The binder covers a broad patch of bacterial ribosome-binding factor A: an exposed β-strand edge, the helix and loop beside it, and the hydrophobic face of another helix that trails into an acidic tail. A minibinder of 94 residues meets this surface mainly with its second strand and its second and third helices. All structures and outcomes here are computational predictions, with no experimental check.

Target sequence: MGRASEKRMARVSSLIQRTLSELISDELSDPRIGIFSITGVQMSPDLSYADISVAAVGGSESSAGCADVLNSASPLLRNRLRDATDLRIVPRLRFVADRGLDYSDEINKLLADLPEPGDDAGEEGPDD

Starting binder: QPPPFSYKLEGMNAEEAFNEIKRRVREAGKRFGEKKRAEALIKKLEKFFAKQKGDKKVNVFENLGAKPPDEITFEEILKTLTLLFLAMLRKLNQ

Predicted starting complex, target first:
């Protein structure tokens, strides 16, 4: 594996991440999937597999639950990825929970102490 | 029909990505009549971002999941944009 191989894997990873983000928004209607983000894509060296890290923020599922739902849709998503890209070899998709951060705790801290909902609704005159 | 809710930060440095996140927070605040909450979040994010430096490009993509765009609430938008912000910070520290 040389430097060009690393650069190619990075390009393929970015393409997959971008394309899957669009496909999931367009193609999946499973109510168990809430709000999540694809936080990374790791390609196998032969480009036959892609490990896709996901982080759930809202909805009824943890990041692991979100990954399980996405894995059940993996064959559909792979077919759509094949149609949406010019990749000669389309990787099999494996969704895994992002274990690097507990986003829920950090998000809750950042959203803590915000003003109460509707504080500016029906109050102030002209909008700034 | 409203478009699917989706934010992506591609080909941006950290400052550009943060400016886009702030713009989206303000847009949501205006859309939902929640400008005070939007600005309060922005101020919190600015404090966290002020601790960061770098010209490294970031590619962070955010997805709505399967939720219809007209059912997405202001709270869900704030959570989504906060997730995007945290993912950006994580990539800057890698």
């Amino acid at each position: 594996m040389g430097r060009a191989s690393e650069k190619r894997m990075a390009r393929v990873s970015s393409l997959i991440q971008r394309t899957l983000s669009e496909l999931i928004s367009d193609e999946l209607s499973d109510p168990r999937i809430g709000i999540f983000s694809i936080t990374g894509v790791q390609m196998s060296p032969d480009l036959s597999y892609a490990d896709i890290s996901v982080a759930a923020v809202g909805g009824s599922e943890s990041s692991a639950g979100c990954a399980d739902v996405l894995n059940s849709a993996s064959p559909l998503l792979r077919n759509r990825l094949r149609d949406a890209t010019d990749l000669r070899i389309v990787p099999r998709l494996r969704f895994v929970a992002d274990r690097g951060l507990d986003y829920s705790d950090e998000i809750n801290k950042l959203l803590a102490d915000l003003p109460e909902p509707g504080d500016d609704a029906g109050e102030e005159g002209p909008d700034d | 029909q409203p478009p699917p809710f989706s934010y992506k930060l591609e080909g941006m440095n950290a400052e550009e990505a943060f400016n886009e996140i702030k713009r989206r927070v303000r847009e949501a605040g205006k859309r939902f009549g929640e400008k005070k909450r939007a600005e309060a979040l922005i101020k919190k994010l600015e404090k966290f971002f002020a601790k960061q430096k770098g010209d490294k490009k970031v590619n962070v993509f955010e997805n709505l999941g399967a939720k219809p765009p007209d059912e997405i609430t202001f709270e869900e938008i704030l959570k989504t944009l906060t997730l995007l912000f945290l993912a950006m910070l994580r990539k800057l520290n890698q």

Mutations always refer to the binder. Each mutant is made from, and compared with, the best design so far, called the baseline.

The combination F5K/F48R/F61Y/T80A is computed to be strongly favorable and becomes the baseline. On the second strand, Y61 keeps the phenylalanine's contact with target R18, adds Q17 and S21, and moves its backbone hydrogen bond from target S37 to I38. On the second helix, R48 trades contact with target L110 for a salt bridge to E106. Binder K5 still grazes target S25, A80 still rests against target I35, and G65 gains a backbone bond to target G34. Better strand pairing and charge matching may both contribute, but no single mutation can be credited.

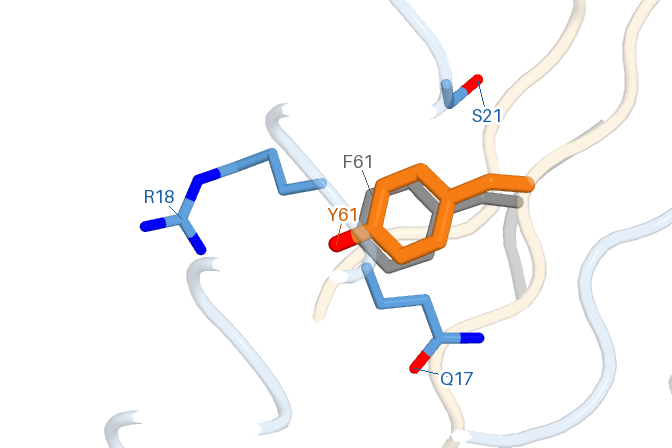
F61Y beside target Q17, R18 and S21, with the old side chain gray, the new one orange and target residues blue. The close-ups each come from a single predicted structure, whose polar contacts are dashed; the text follows the consensus of the predictions, so the two can differ.

L64Y underperforms in silico. Either residue at this loop position only brushes target G34 and I35, but the hydrogen bonds from binder G65 to target G34 and from binder E62 to target S37 disappear. Although others form nearby, the ring may disturb the pairing of the neighboring backbone.

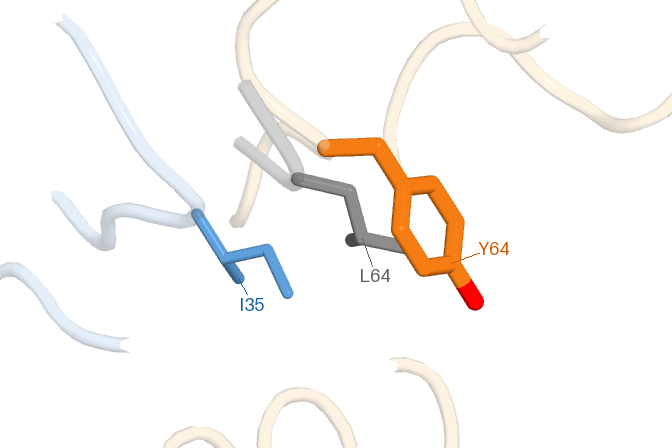
L64Y beside target I35.

L86F is predicted to be harmless but no better, so it is not kept. On the third helix, the ring retains target Y103 and E106 and exchanges L110 for I107, apparently an even trade of hydrophobic contacts.

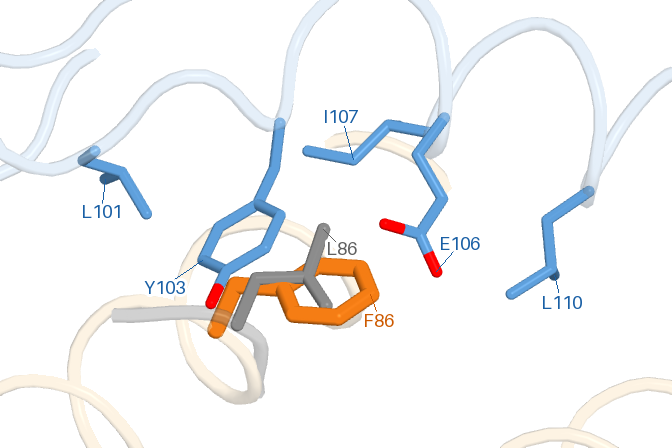
L86F among target L101, Y103, E106, I107 and L110.

L64I is computed to be neutral, and the baseline stands. Isoleucine sits as lightly against target G34 and I35 as leucine does. Unlike tyrosine, it preserves the backbone bond from binder G65, suggesting that this loop accommodates an aliphatic side chain more easily.

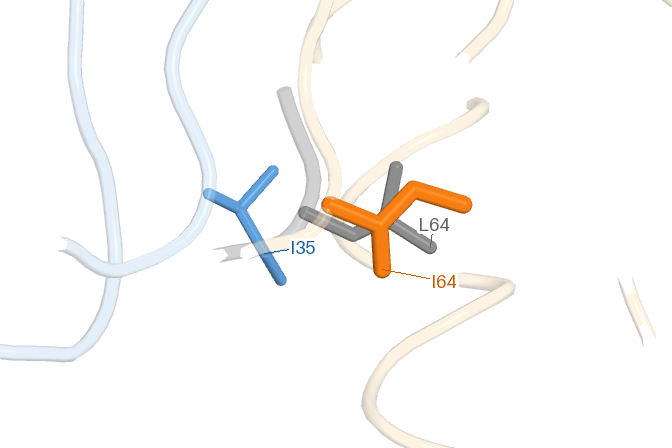
L64I beside target I35.

V60G is predicted to be harmful. The valine, on the second strand, only skims target S37 and I38; glycine makes no lasting contact, and binder E62 loses its hold on target I35. Valine favors β structure whereas glycine is flexible, so the cost probably lies in a less well organized strand.

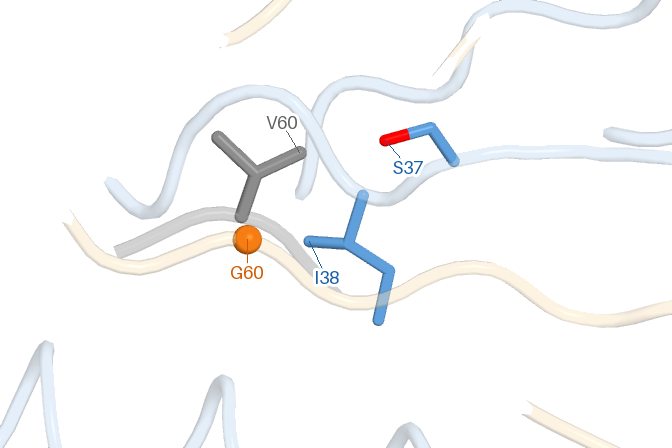
V60G near target S37 and I38.

G29P underperforms by a wide margin in silico. The glycine lies in the first helix and has no persistent contact with the target, yet the mutant cannot be placed reliably in the complex. Proline lacks the amide hydrogen that a helix needs, so damage to the binder's own fold is a likely cause.

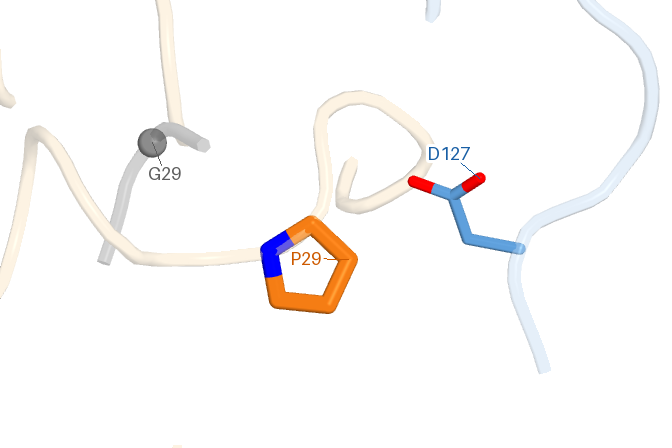
G29P, with the mutant laid onto the earlier design's pose and target D127 drawn.

E10Q makes no appreciable difference in silico and is set aside. This first-strand position loses its salt bridge to target R18 and keeps only a glancing contact. The ion pair seems to be worth little, as is common where water competes for the charges.

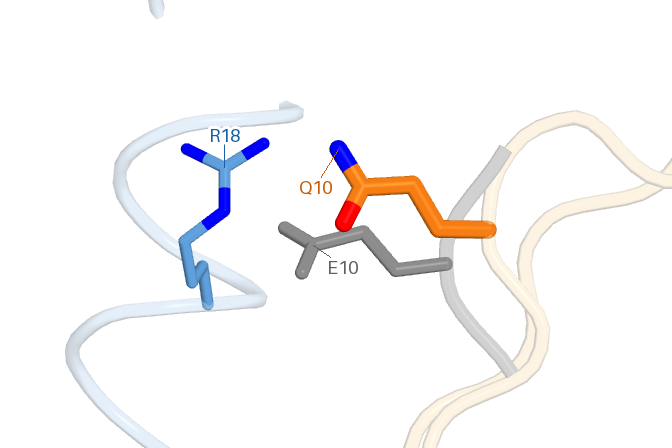
E10Q beside target R18.

Together, Y7F/K35E/N63Q/T82A are predicted to be harmless, without displacing the baseline. Binder Q63 preserves the backbone pairing with target F36, while adding hydrogen bonds to S21 and contact with S25. Against this, binder E35 puts a negative charge near target D120, and A82 keeps target I107 but loses L110. Binder position 7 stays out of the interface. Gains and losses may cancel, or each may simply be small.

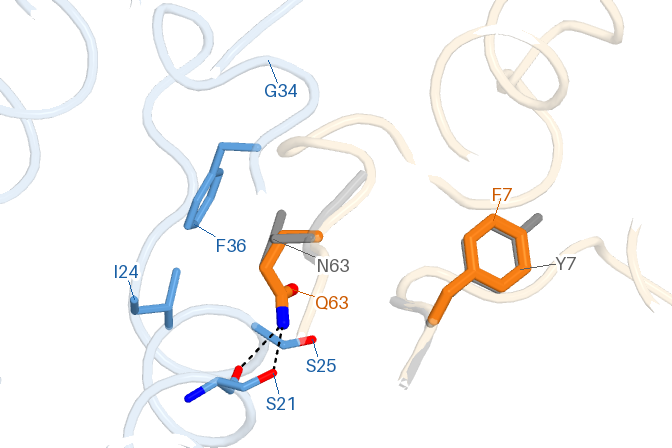
N63Q and Y7F, with target S21, I24, S25, G34 and F36.

N63M is computed to be unfavorable. The asparagine lies against target F36 and pairs with its backbone; methionine gives up both interactions for a backbone bond to S37. Neighboring binder E62 also loses target I35 and S37. Since glutamine retains the F36 pairing, a polar amide here may help keep the strand aligned.

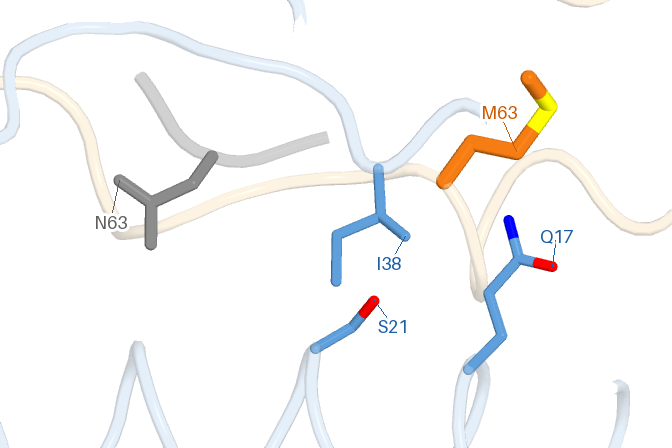
N63M with target Q17, S21 and I38, the old binder laid onto the new pose.

K8H comes out level with the baseline in silico and is not retained. Where the first-strand lysine has only marginal contact with target E22, histidine leans on it and hydrogen-bonds to S21. Binder Y61 loses contact with that same serine, which may offset the gain.

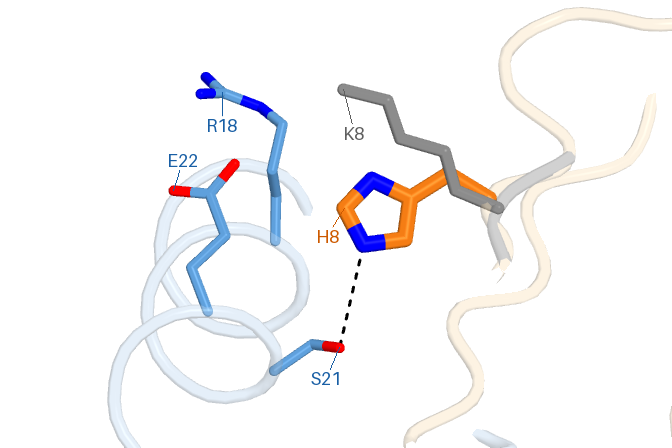
K8H near target R18, S21 and E22.

A87L is predicted to be helpful and is carried forward. From the third helix, alanine scarcely reaches target Y103, whereas leucine settles against both Y103 and T39. The larger hydrophobic side chain probably fills spare room between the target's helix and sheet. The gain comes despite some lost hydrogen bonds and a return of the binder Y61 backbone from target I38 to S37.

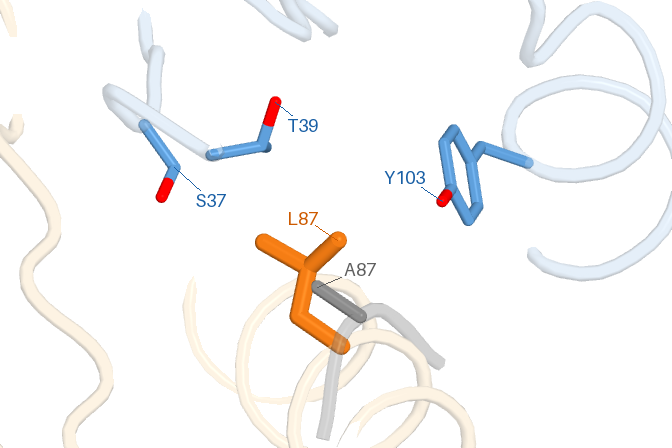
A87L among target S37, T39 and Y103.

E62V outperforms this new baseline in silico and replaces it. The second-strand glutamate lies against target I35 and S37, while valine touches I35, F36 and S37 only lightly, so the contacts do not explain the gain. Plausibly, valine steadies the strand and avoids the cost of holding a charge beside a hydrophobic residue.

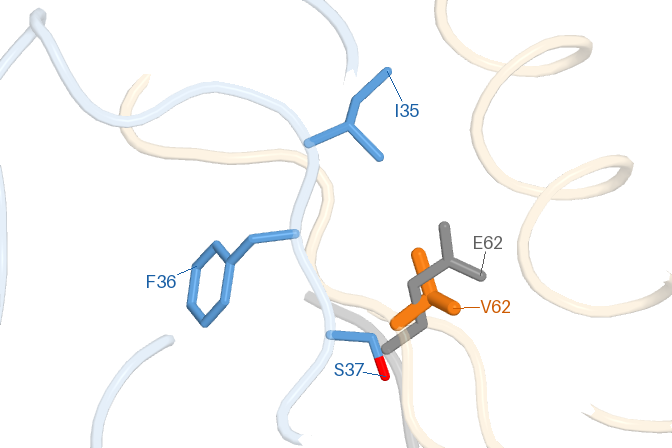
E62V beside target I35, F36 and S37.

For N59Y the prediction is neutral, and the asparagine stays. This second-strand position has no regular partner on the target, and even tyrosine only grazes Q17, presumably burying too little surface to matter.

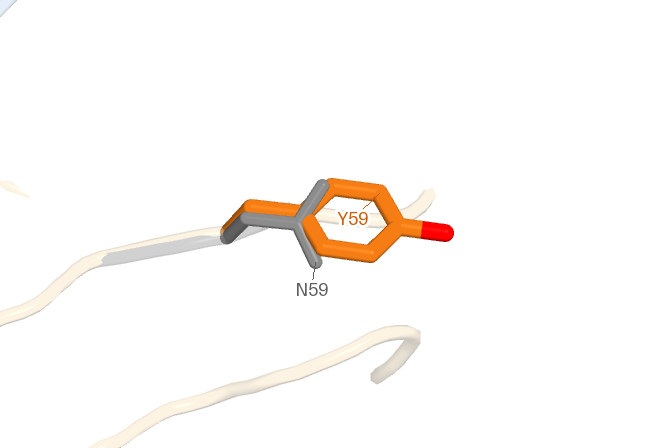
N59Y, with no target residue close enough to be drawn.

E34K/K35E/N63Q/E76D is computed to be neither favorable nor unfavorable, leaving the baseline in place. Binder positions 34 and 35 lose their hydrogen bonds to G118 and D120 in the target's tail, and K34 forms no salt bridge despite the acids nearby. Binder Q63 keeps the asparagine's bonds to target S21, S25 and F36, while D76 remains at the fringe of target I35. The tail contacts appear dispensable, though compensation among the mutations cannot be excluded.

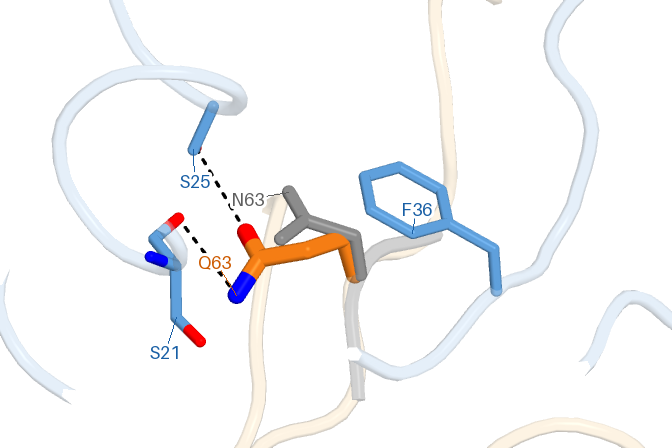
N63Q with target S21, S25 and F36.

A66W is predicted to be harmless, with no gain to carry forward. In the loop after the second strand, tryptophan keeps alanine's contacts with target S29, D30 and I33 and adds packing and a hydrogen bond at P31. The backbone bond between binder G65 and target G34 is lost, perhaps cancelling the benefit.

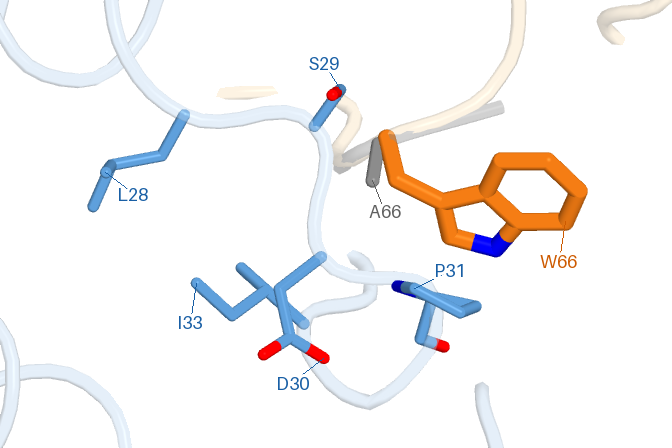
A66W with target L28, S29, D30, P31 and I33.

E34D performs on a par with the baseline in silico and is not adopted. The shorter loop residue loses the hydrogen bonds to target G118 and D120 and hardly reaches P117. This single mutation supports the inference that the outer tail contributes little.

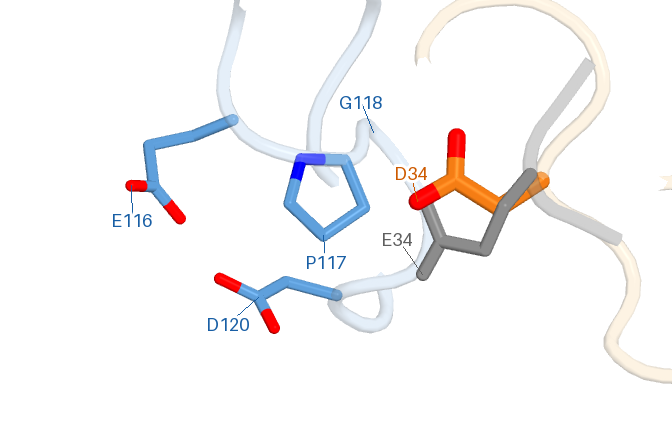
E34D near target E116, P117, G118 and D120.

With L86H, the computed outcome is unchanged, and leucine remains. Histidine keeps target Y103 and E106 and adds I107, much as phenylalanine does, while binder T82 again loses target L110. The site seems to accept fairly large side chains of differing polarity.

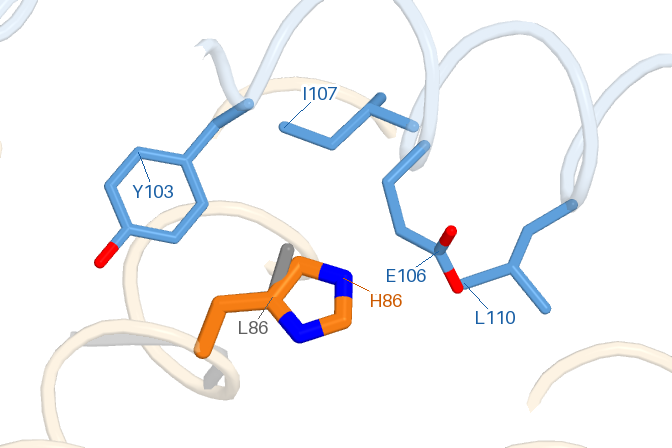
L86H among target Y103, E106, I107 and L110.

The best design overall carries F5K/F48R/F61Y/E62V/T80A/A87L. It far outperforms the starting binder in silico, and its interface is predicted with confidence.

Final binder: QPPPKSYKLEGMNAEEAFNEIKRRVREAGKRFGEKKRAEALIKKLEKRFAKQKGDKKVNVYVNLGAKPPDEITFEEILKALTLLFLLMLRKLNQ

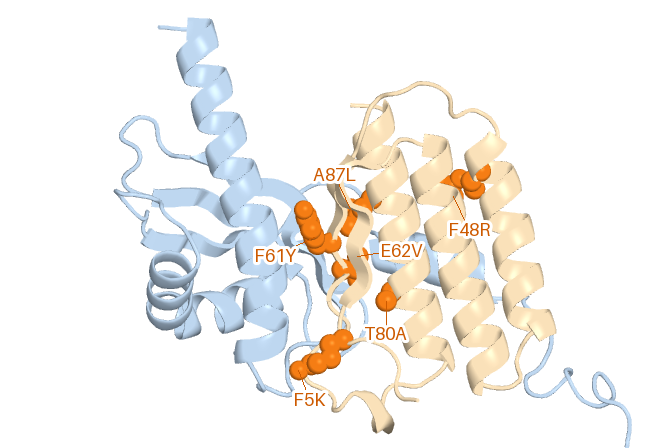
The whole final complex, with the target pale blue, the binder pale orange and side chains that differ from the start as orange spheres.

The predictions favor a binder that pairs its backbone with the target's edge from I33 to S37, using positions 61, 63, 65 and 66. That segment does best with strand-forming valines at 60 and 62, an amide at 63 and an aliphatic residue at 64. Tyrosine at 61, against target Q17, R18 and S21, and arginine at 48, opposite target E106, belong to the favored set, although their separate worth is unknown.

The predictions also favor hydrophobic cover for target Y103, I107, L110 and L111, supplied by binder L41, L78, T82, L83 and L86, with leucine preferred over alanine at 87 to reach target T39. Extra peripheral contacts bring no computed advantage, and bonds to the outer tail can be given up. The changes to avoid are those likely to unsettle the binder's backbone or its pairing: glycine at 60, methionine at 63, tyrosine at 64 and, above all, proline at 29 in the first helix.